User: Here is a nanobody designed against the bacterial endoribonuclease YoeB. How does it sit on the target?

Target: MGYKLKFSKYALKDAKRLEECGLDKKAKEILKILKENPYQNPPPYEKLKGNLRGKLSRRINIQHRIIYEVLDEEKIVKIYRMWTHYK

Starting nanobody: QVQLVESGGGLVQAGGSLRLSCAASGSPIFLYEMGWYRQAPGKQREVVATSLVLGSTNYADSVKGRFTISRDNDKNTVDLQMNNLKPEDTADYYCRAEGILIDEEDYVYWGQGTQVTVSS

The predicted pose of the binder on its target:
Amino acid sequence: MGYKLKFSKYALKDAKRLEECGLDKKAKEILKILKENPYQNPPPYEKLKGNLRGKLSRRINIQHRIIYEVLDEEKIVKIYRMWTHYK
Amino acid sequence: QVQLVESGGGLVQAGGSLRLSCAASGSPIFLYEMGWYRQAPGKQREVVATSLVLGSTNYADSVKGRFTISRDNDKNTVDLQMNNLKPEDTADYYCRAEGILIDEEDYVYWGQGTQVTVSS
């Protein structure tokens, strides 16, 4: 049992930025969790609200997170972003 | 955009070994499905080995136990170690990268290939 990961074009671009910042290994650890069980706790995840309702978030560090959606019936995890924006 | 360049092909006697290397540029490959494919003259291109995103490796039955695919995400390379080579392994070998996209056709990139000839 496991999930197939699919990426937005923006998430693929985010991967390059994470590698440049030295965060690609932490991101891979989280993506491995998502592939096995996207609901695994610990480590914790957040259910997002508002215009991101239905999506989940896991922190890479204090400033960066992975935003994803789980399609349980299809066994797919959609990875939308692997970055964060501060004003 | 990913660019792939294969190297390491050549002529080798049956029973010998070769190591093919695929150097990727333009994007880090850790989120791409990577693979080695081959095409002998007059035959269809076939999968040899694949390395799934954060997952297992898969091998064609004809190469299991003899070939090993490996990634080096730091060097951005994917290698194919080929041991106990047989004349049947003679082909052009191609590196492939696939970005599995949400609701869009996957990105697919191919290298230009490297020739392997195995003599008896």
């Amino acid at each position: 049992m496991g999930y197939k990961l699919k990426f937005s074009k923006y998430a693929l671009k985010d991967a390059k930025r994470l590698e440049e910042c030295g965060l690609d290994k932490k991101a891979k650890e989280i993506l491995k969790i998502l592939k096995e069980n996207p609901y695994q706790n610990p480590p914790p995840y957040e259910k997002l609200k508002g215009n991101l309702r239905g999506k989940l978030s896991r922190r890479i560090n204090i400033q960066h997170r992975i935003i994803y959606e789980v399609l349980d019936e299809e066994k797919i995890v959609k990875i939308y972003r692997m970055w964060t924006h501060y004003k | 955009q990913v660019q792939l360049v294969e190297s390491g092909g050549g002529l080798v006697q049956a029973g010998g070994s070769l190591r093919l290397s695929c150097a990727a540029s333009g994007s880090p490959i850790f989120l791409y499905e990577m693979g080695w494919y081959r095409q002998a003259p007059g035959k269809q291109r076939e999968v040899v080995a694949t390395s799934l995103v954060l997952g297992s490796t898969n091998y064609a039955d004809s190469v299991k136990g003899r070939f090993t695919i490996s990634r080096d995400n730091d060097k951005n390379t994917v290698d194919l170690q080929m041991n106990n080579l047989k004349p049947e392994d003679t082909a052009d070998y191609y590196c492939r990268a696939e970005g599995i996209l949400i609701d869009e056709e996957d990105y697919v990139y191919w290298g230009q290939g490297t020739q392997v000839t195995v003599s008896s």

Reply: All structures and outcomes here come from computer prediction, with no experimental check. Numbering runs sequentially along each chain, without an antibody scheme.

In CDR3, binder I100 and I102 form backbone hydrogen bonds with F7 on a target strand, and binder D103 makes a salt bridge with target K78. CDR1 and CDR2 cover the neighbouring helices. Binder P28, F30 and L31 gather around target A15, while binder L54 lies against target K28, L31 and K32.

User: What happens with F30Y and L54R?

Reply: This mutant underperforms badly in silico. In the parent sequence, F30 touches target A15, D24 and K28, but the mutant has no reliable placement to compare. Arginine at 54 may be repelled by target K28 and K32, though the tyrosine could also contribute.

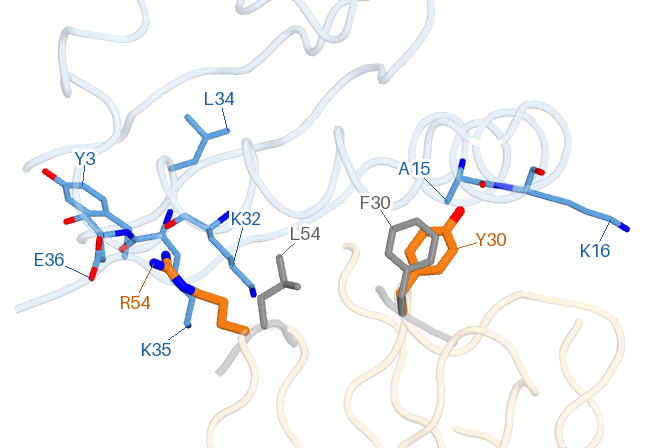
F30Y and L54R overlaid on the parent's pose near target A15, K16, K32 and K35, with old side chains gray, new ones orange and target residues blue. Here and below, any dashes link polar atoms that lie close in one sampled model; only those that persist from model to model count as bonds in the text.

User: And L54Y with I100M?

Reply: It also underperforms by a wide margin in silico, with no dependable binding mode. Tyrosine adds bulk beside target K28, L31 and K32, while methionine replaces a branched residue beside target K6 and F7 with a more flexible one. Either could be responsible.

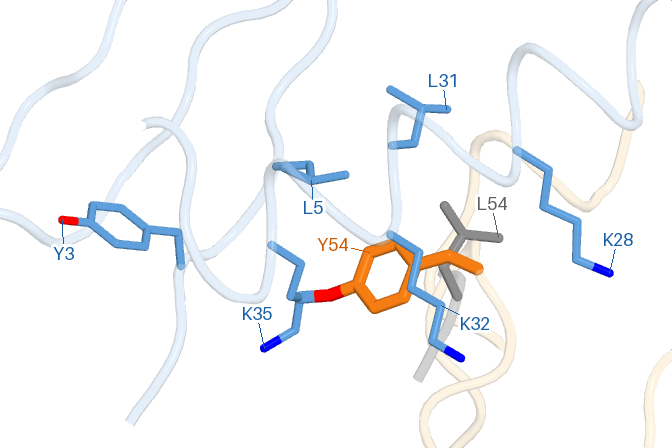
L54Y near target K28, L31, K32 and K35.

User: What about D103W alone?

Reply: In silico it falls far below the parent sequence, and its position on the target is uncertain. Tryptophan cannot make the aspartate's salt bridge to target K78, so lost charge pairing or added bulk probably explains the drop.

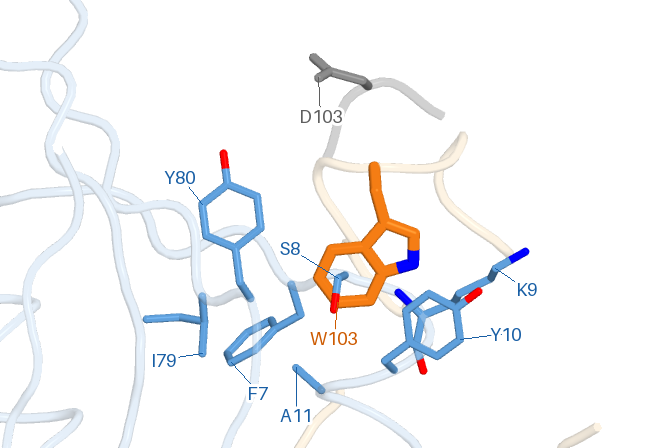
D103W overlaid on the parent's pose near target S8, K9, Y10 and Y80.

User: How does P28A do?

Reply: It performs about the same in silico and is not kept. Alanine touches target A15, K16 and E19 just as proline does, suggesting the ring is dispensable. Elsewhere, binder L54 reaches target K35 and binder V53 leaves target F7.

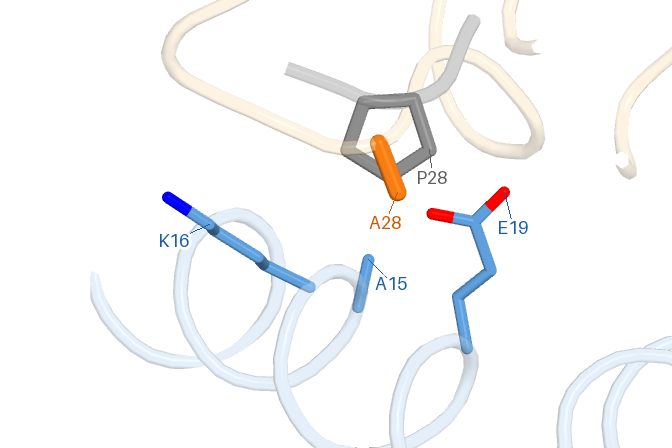
P28A beside target A15, K16 and E19.

User: What do L31Y and L54F give?

Reply: This mutant outperforms in silico and becomes the parent sequence. The nanobody shifts, moving position 54 into a pocket formed by target A15, L18, E19, D24, A27, K28, L31 and M82, whose nonpolar parts suit a phenyl ring.

Binder position 31, formerly against target F7, L12, A15 and M82, keeps only L12. Binder P28 loses its contacts, F30 meets target L12 and K16, and L52 meets target F7. Filling the pocket plausibly helps, but the two changes share the credit.

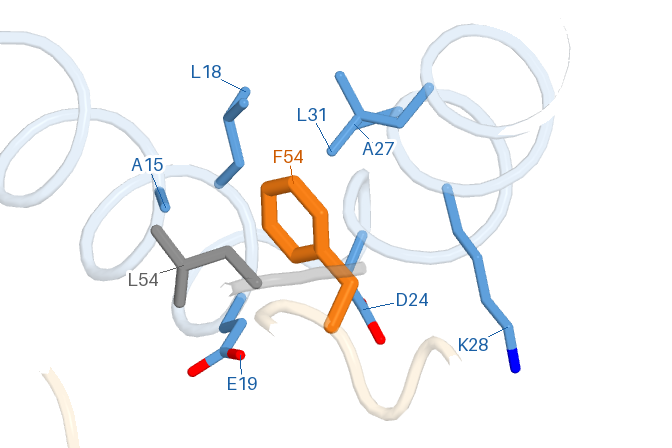
L54F, with the old binder overlaid on the new pose, among target A15, L18, A27 and L31.

User: How about L52R with F54H?

Reply: The pair underperforms severely in silico, and the prediction settles on no clear pose. Binder L52 loses its hydrophobic match with target F7, and the pocket receives a more polar ring. Burying polar groups may be costly at either site.

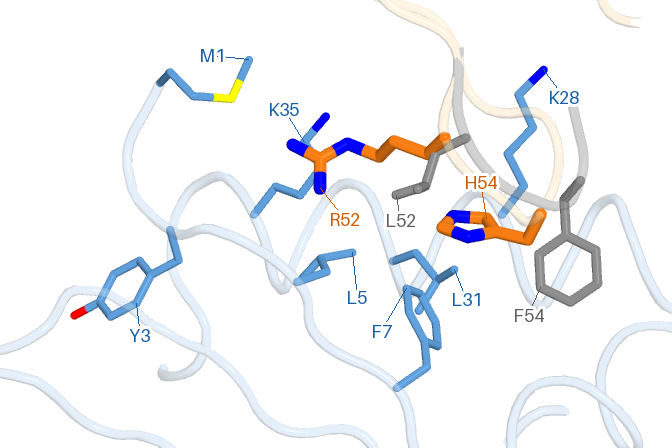
L52R and F54H overlaid on the parent's pose near target L5, F7, K28 and L31.

User: What does S56I do?

Reply: It outperforms the parent sequence in silico and is carried forward. Serine only grazes target K28, whereas isoleucine rests against target K28, L31, K32 and K35. Lysines have long hydrocarbon stems, so a nonpolar side chain probably gains by covering them along with the leucine.

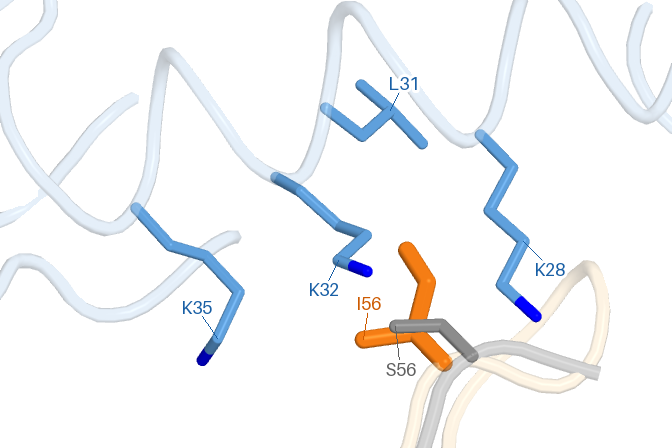
S56I against target K28, L31, K32 and K35.

User: And V53M?

Reply: The in silico result is essentially level, so valine stays. Methionine keeps the contact with target F7 and extends to target A15 and L31. Binder E33 also pairs with target K35, and CDR3 gains contacts, yet none of this brings a clear benefit.

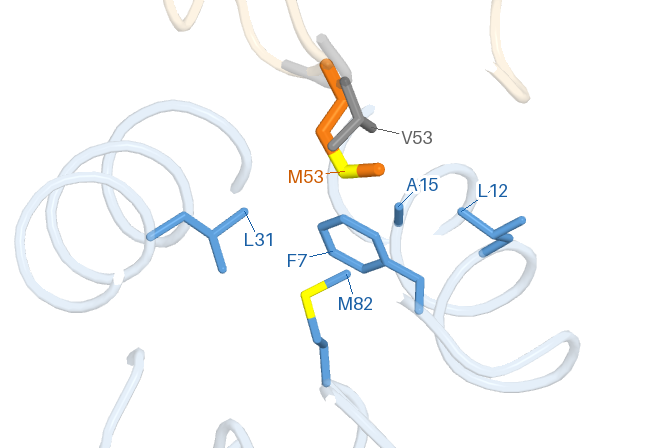
V53M near target F7, A15 and L31.

User: What about F54Y together with I102F?

Reply: They match the parent sequence in silico and are not adopted. Y54 stays in the pocket and hydrogen-bonds to the backbone of target A15, but loses target L18 and E19. F102 keeps the isoleucine's contacts with target K6, F7, S8, K78 and Y80, including the backbone bond. Both sites appear to accept these aromatics.

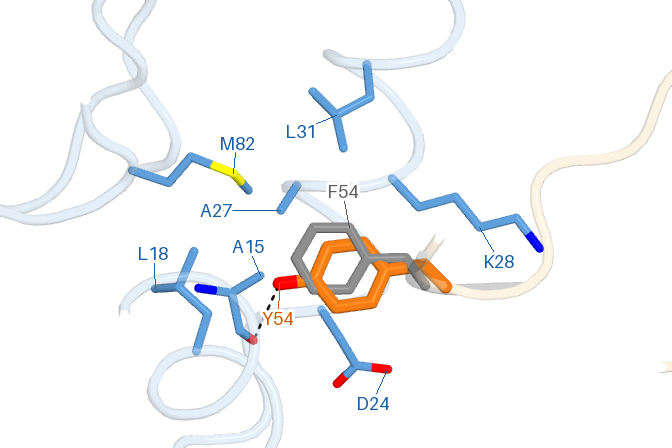
F54Y among target A15, D24, A27, K28 and M82.

User: How do F30V and E105P fare?

Reply: Together they outperform in silico, giving a new parent sequence. V30 keeps target L12 and gives up K16, while position 105 has no stable target contact before or after. Binder Y31 gains target K9, binder G99 and E104 hydrogen-bond through their backbones to target K4 and K6 respectively, and binder I56 leaves target K32. Proline may steady CDR3, but its effect cannot be separated from the valine's.

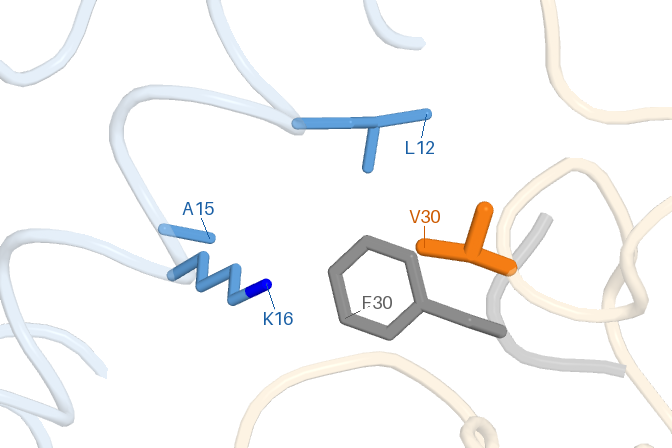
F30V near target L12, A15 and K16.

User: What happens with F54M and E104Q?

Reply: The mutant holds even in silico and is set aside. M54 retains target A15, D24, A27 and L31, covering less of the pocket than phenylalanine. Q104 keeps the bond to target K6, as expected for an interaction made by the backbone.

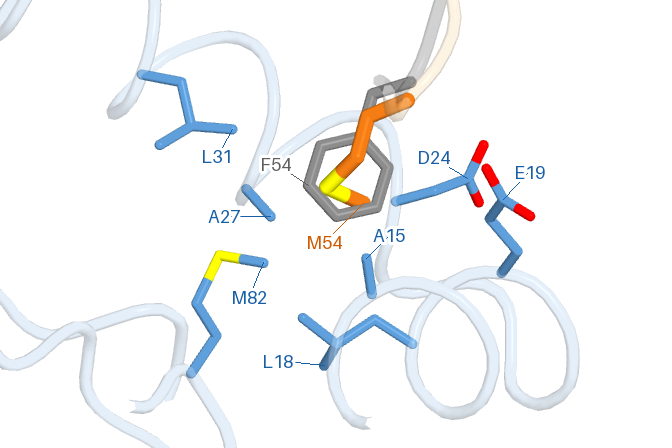
F54M among target A15, D24, A27 and L31.

User: And F54L by itself?

Reply: There is no real difference in silico, so F54 remains. Leucine holds target A15, E19, D24, A27 and M82 but loses L18, K28 and L31, and binder V53 takes over from V30 at target L12. In this pose, the pocket apparently does not require an aromatic ring.

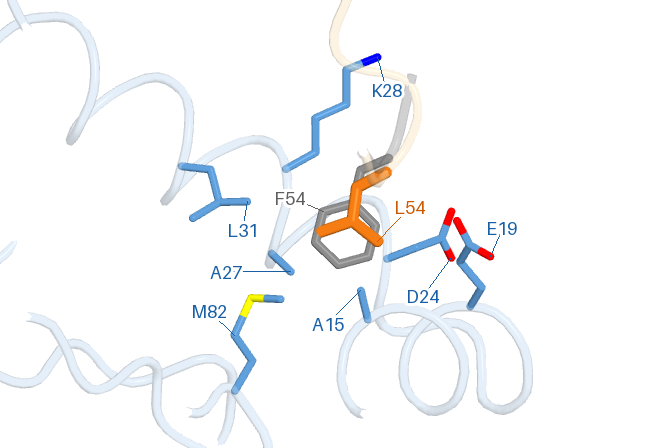
F54L among target A15, E19, D24, A27 and M82.

User: What about Y31S with I100D?

Reply: This combination underperforms heavily in silico. Tyrosine lies against target K9 and L12, whereas serine merely brushes L12, and binder V30 loses L12 too. D100 keeps the backbone bond and contact with target F7 but puts a charge beside that ring. Both the uncovered helix and the misplaced charge are plausible causes.

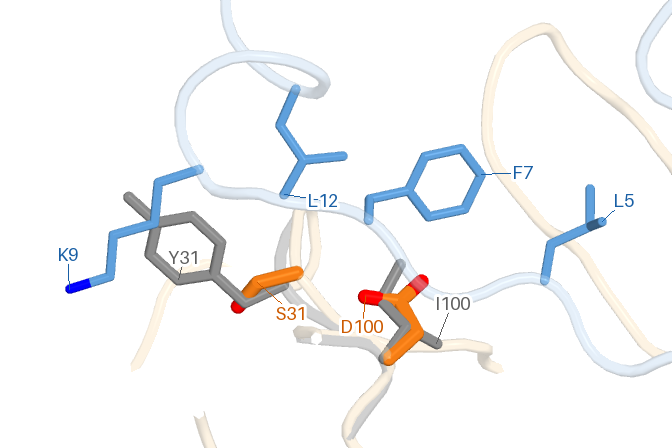
Y31S and I100D near target L5, F7, K9 and L12.

User: How does V30I do alongside F54L?

Reply: It ties with the parent sequence in silico, and neither change is kept. I30 makes only faint contact with target L12, which binder V53 now reaches. L54 again fills part of the pocket. The result resembles F54L alone, so the larger residue at 30 seems to add nothing.

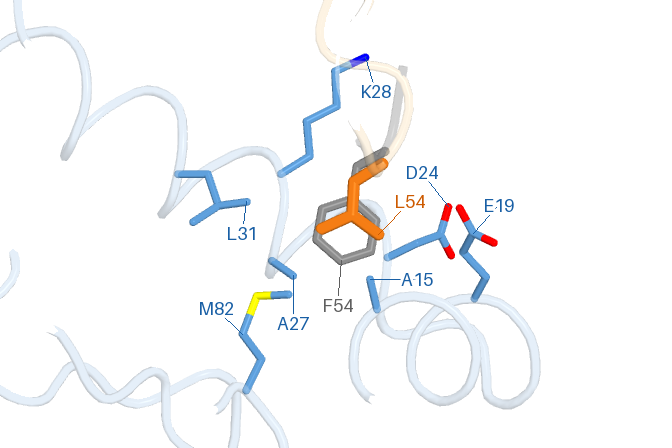
F54L near target A15, D24, A27 and M82.

User: And I56V with I102S?

Reply: These underperform in silico. V56 preserves the contacts with target K28 and L31. S102 keeps its backbone bond to target F7 and adds another hydrogen bond there, but no longer packs against target F7, S8 or Y80. Binder V30, Y31 and G99 also lose contacts. The serine is the likelier cause, though it is not isolated.

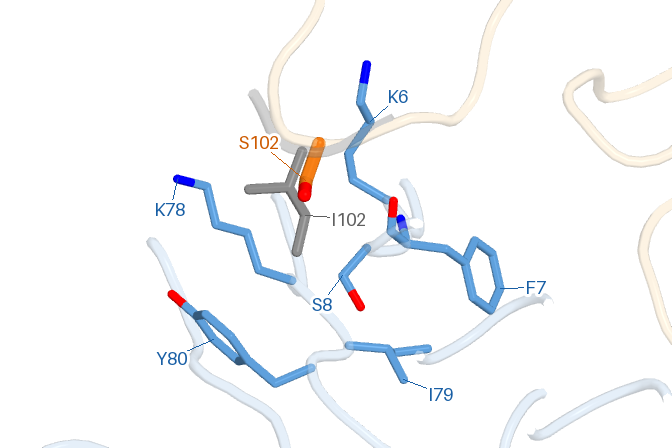
I102S beside target K6, F7, S8, K78 and Y80.

User: What comes of V53Y and L101W?

Reply: In silico, the mutant underperforms the parent sequence. Y53 leaves target F7 for L12, A15 and E19, hydrogen-bonding to E19. W101 spreads over target S8, K9 and L12 without the leucine's backbone bond to K6. Despite some gains elsewhere, binder V30 loses target L12, Y31 loses K9 and F54 loses L18, so the big rings may be displacing their neighbours.

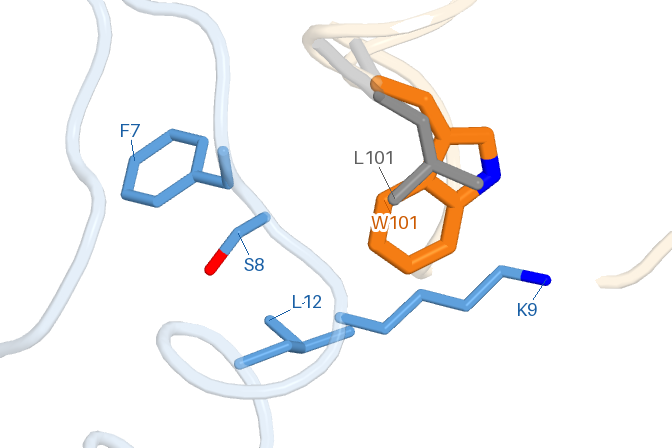
L101W beside target S8, K9 and L12.

User: What about I102V?

Reply: It is on a par in silico, and isoleucine stays. Valine loses target Y80 but keeps K6, F7, S8, K78 and the backbone bond. A smaller hydrophobic side chain seems sufficient.

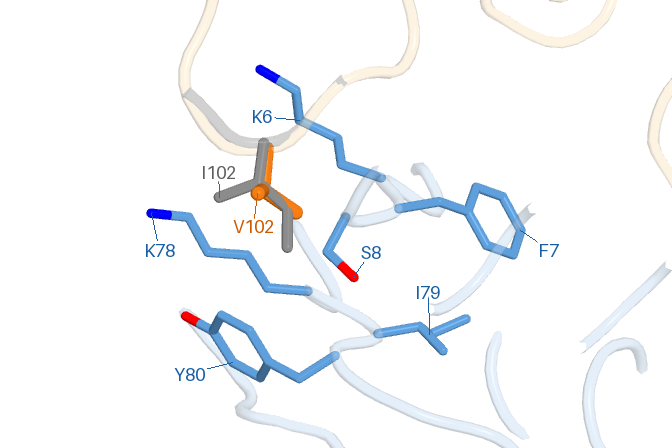
I102V beside target K6, F7, S8, K78 and Y80.

User: And G55D?

Reply: Performance in silico is about unchanged, so glycine is retained. Both residues bond to target K28 through the backbone, and binder I56 regains target K32. The acid forms no salt bridge, which may be why it adds little.

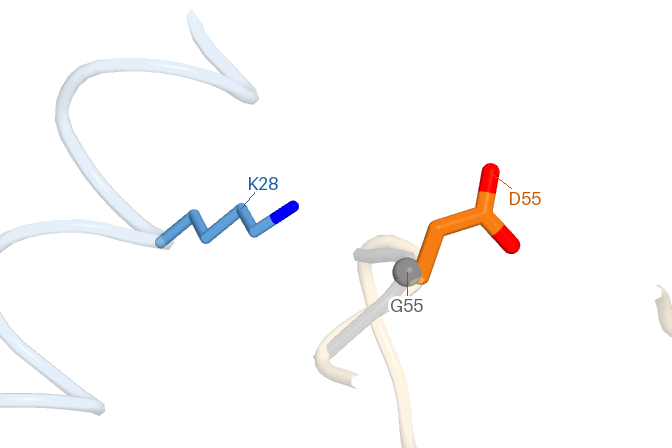
G55D next to target K28.

User: How does L101K fare?

Reply: It underperforms in silico. Lysine keeps the backbone bond to target K6 but loses the leucine's contact with target K9, possibly through repulsion between like charges. Binder Y31 also leaves target K9, and binder V30 leaves target L12.

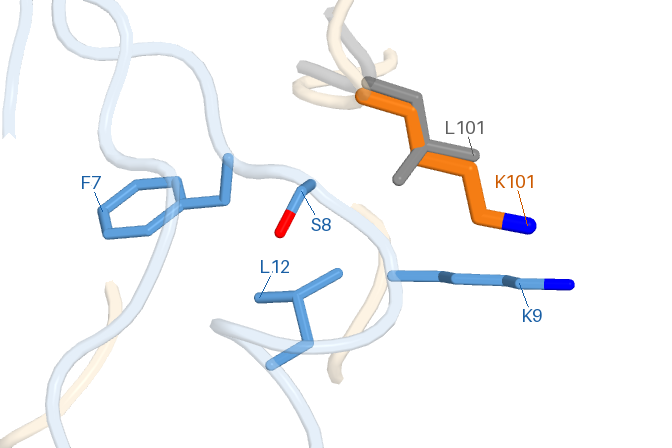
L101K near target S8, K9 and L12.

User: Which design is best overall?

Reply: The one carrying F30V, L31Y, L54F, S56I and E105P. It far outperforms the starting design in silico, with a confidently predicted interface.

Final nanobody: QVQLVESGGGLVQAGGSLRLSCAASGSPIVYYEMGWYRQAPGKQREVVATSLVFGITNYADSVKGRFTISRDNDKNTVDLQMNNLKPEDTADYYCRAEGILIDEPDYVYWGQGTQVTVSS

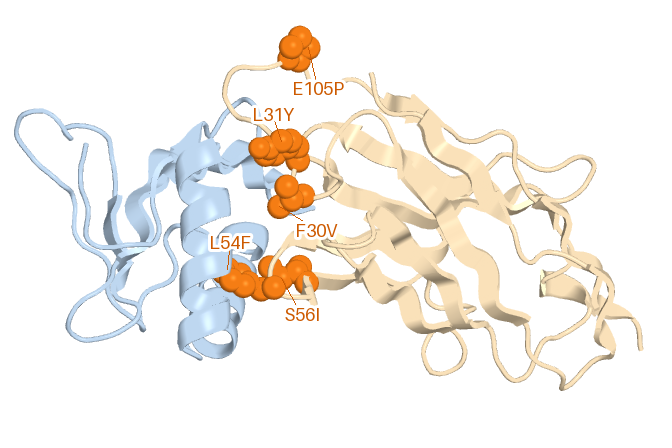
The final complex, with the target pale blue, the binder pale orange and side chains that differ from the start as orange spheres.

User: So what does this target want from a binder?

Reply: The predictions favor a hydrophobic CDR2 against the helices. Binder position 54 fills the pocket around target A15, A27 and M82, with F, L, M or Y all tolerated in the final pose or the one leading to it. Isoleucine at 56 covers target K28 and L31, and nonpolar residues at 52 and 53 meet target F7. In CDR1, V30 and Y31 cover target L12, with Y31 also reaching K9.

They also favor CDR3 running along the target strand, with binder 100 and 102 bonded to the backbone of F7. Position 102 accepts I, V or F, and leucine suits 101 beside target K9. Binder E98 pairs with target K4, and binder D106 with K4 and K6.

The predictions argue against lysine at 101 and, in the starting design, tryptophan at 103. Paired changes suggest, less firmly, avoiding arginine at 52 or 54, histidine at 54, aspartate at 100, serine at 31 or 102, and large rings at 53 and 101. Extra contacts alone do not ensure stronger predicted binding.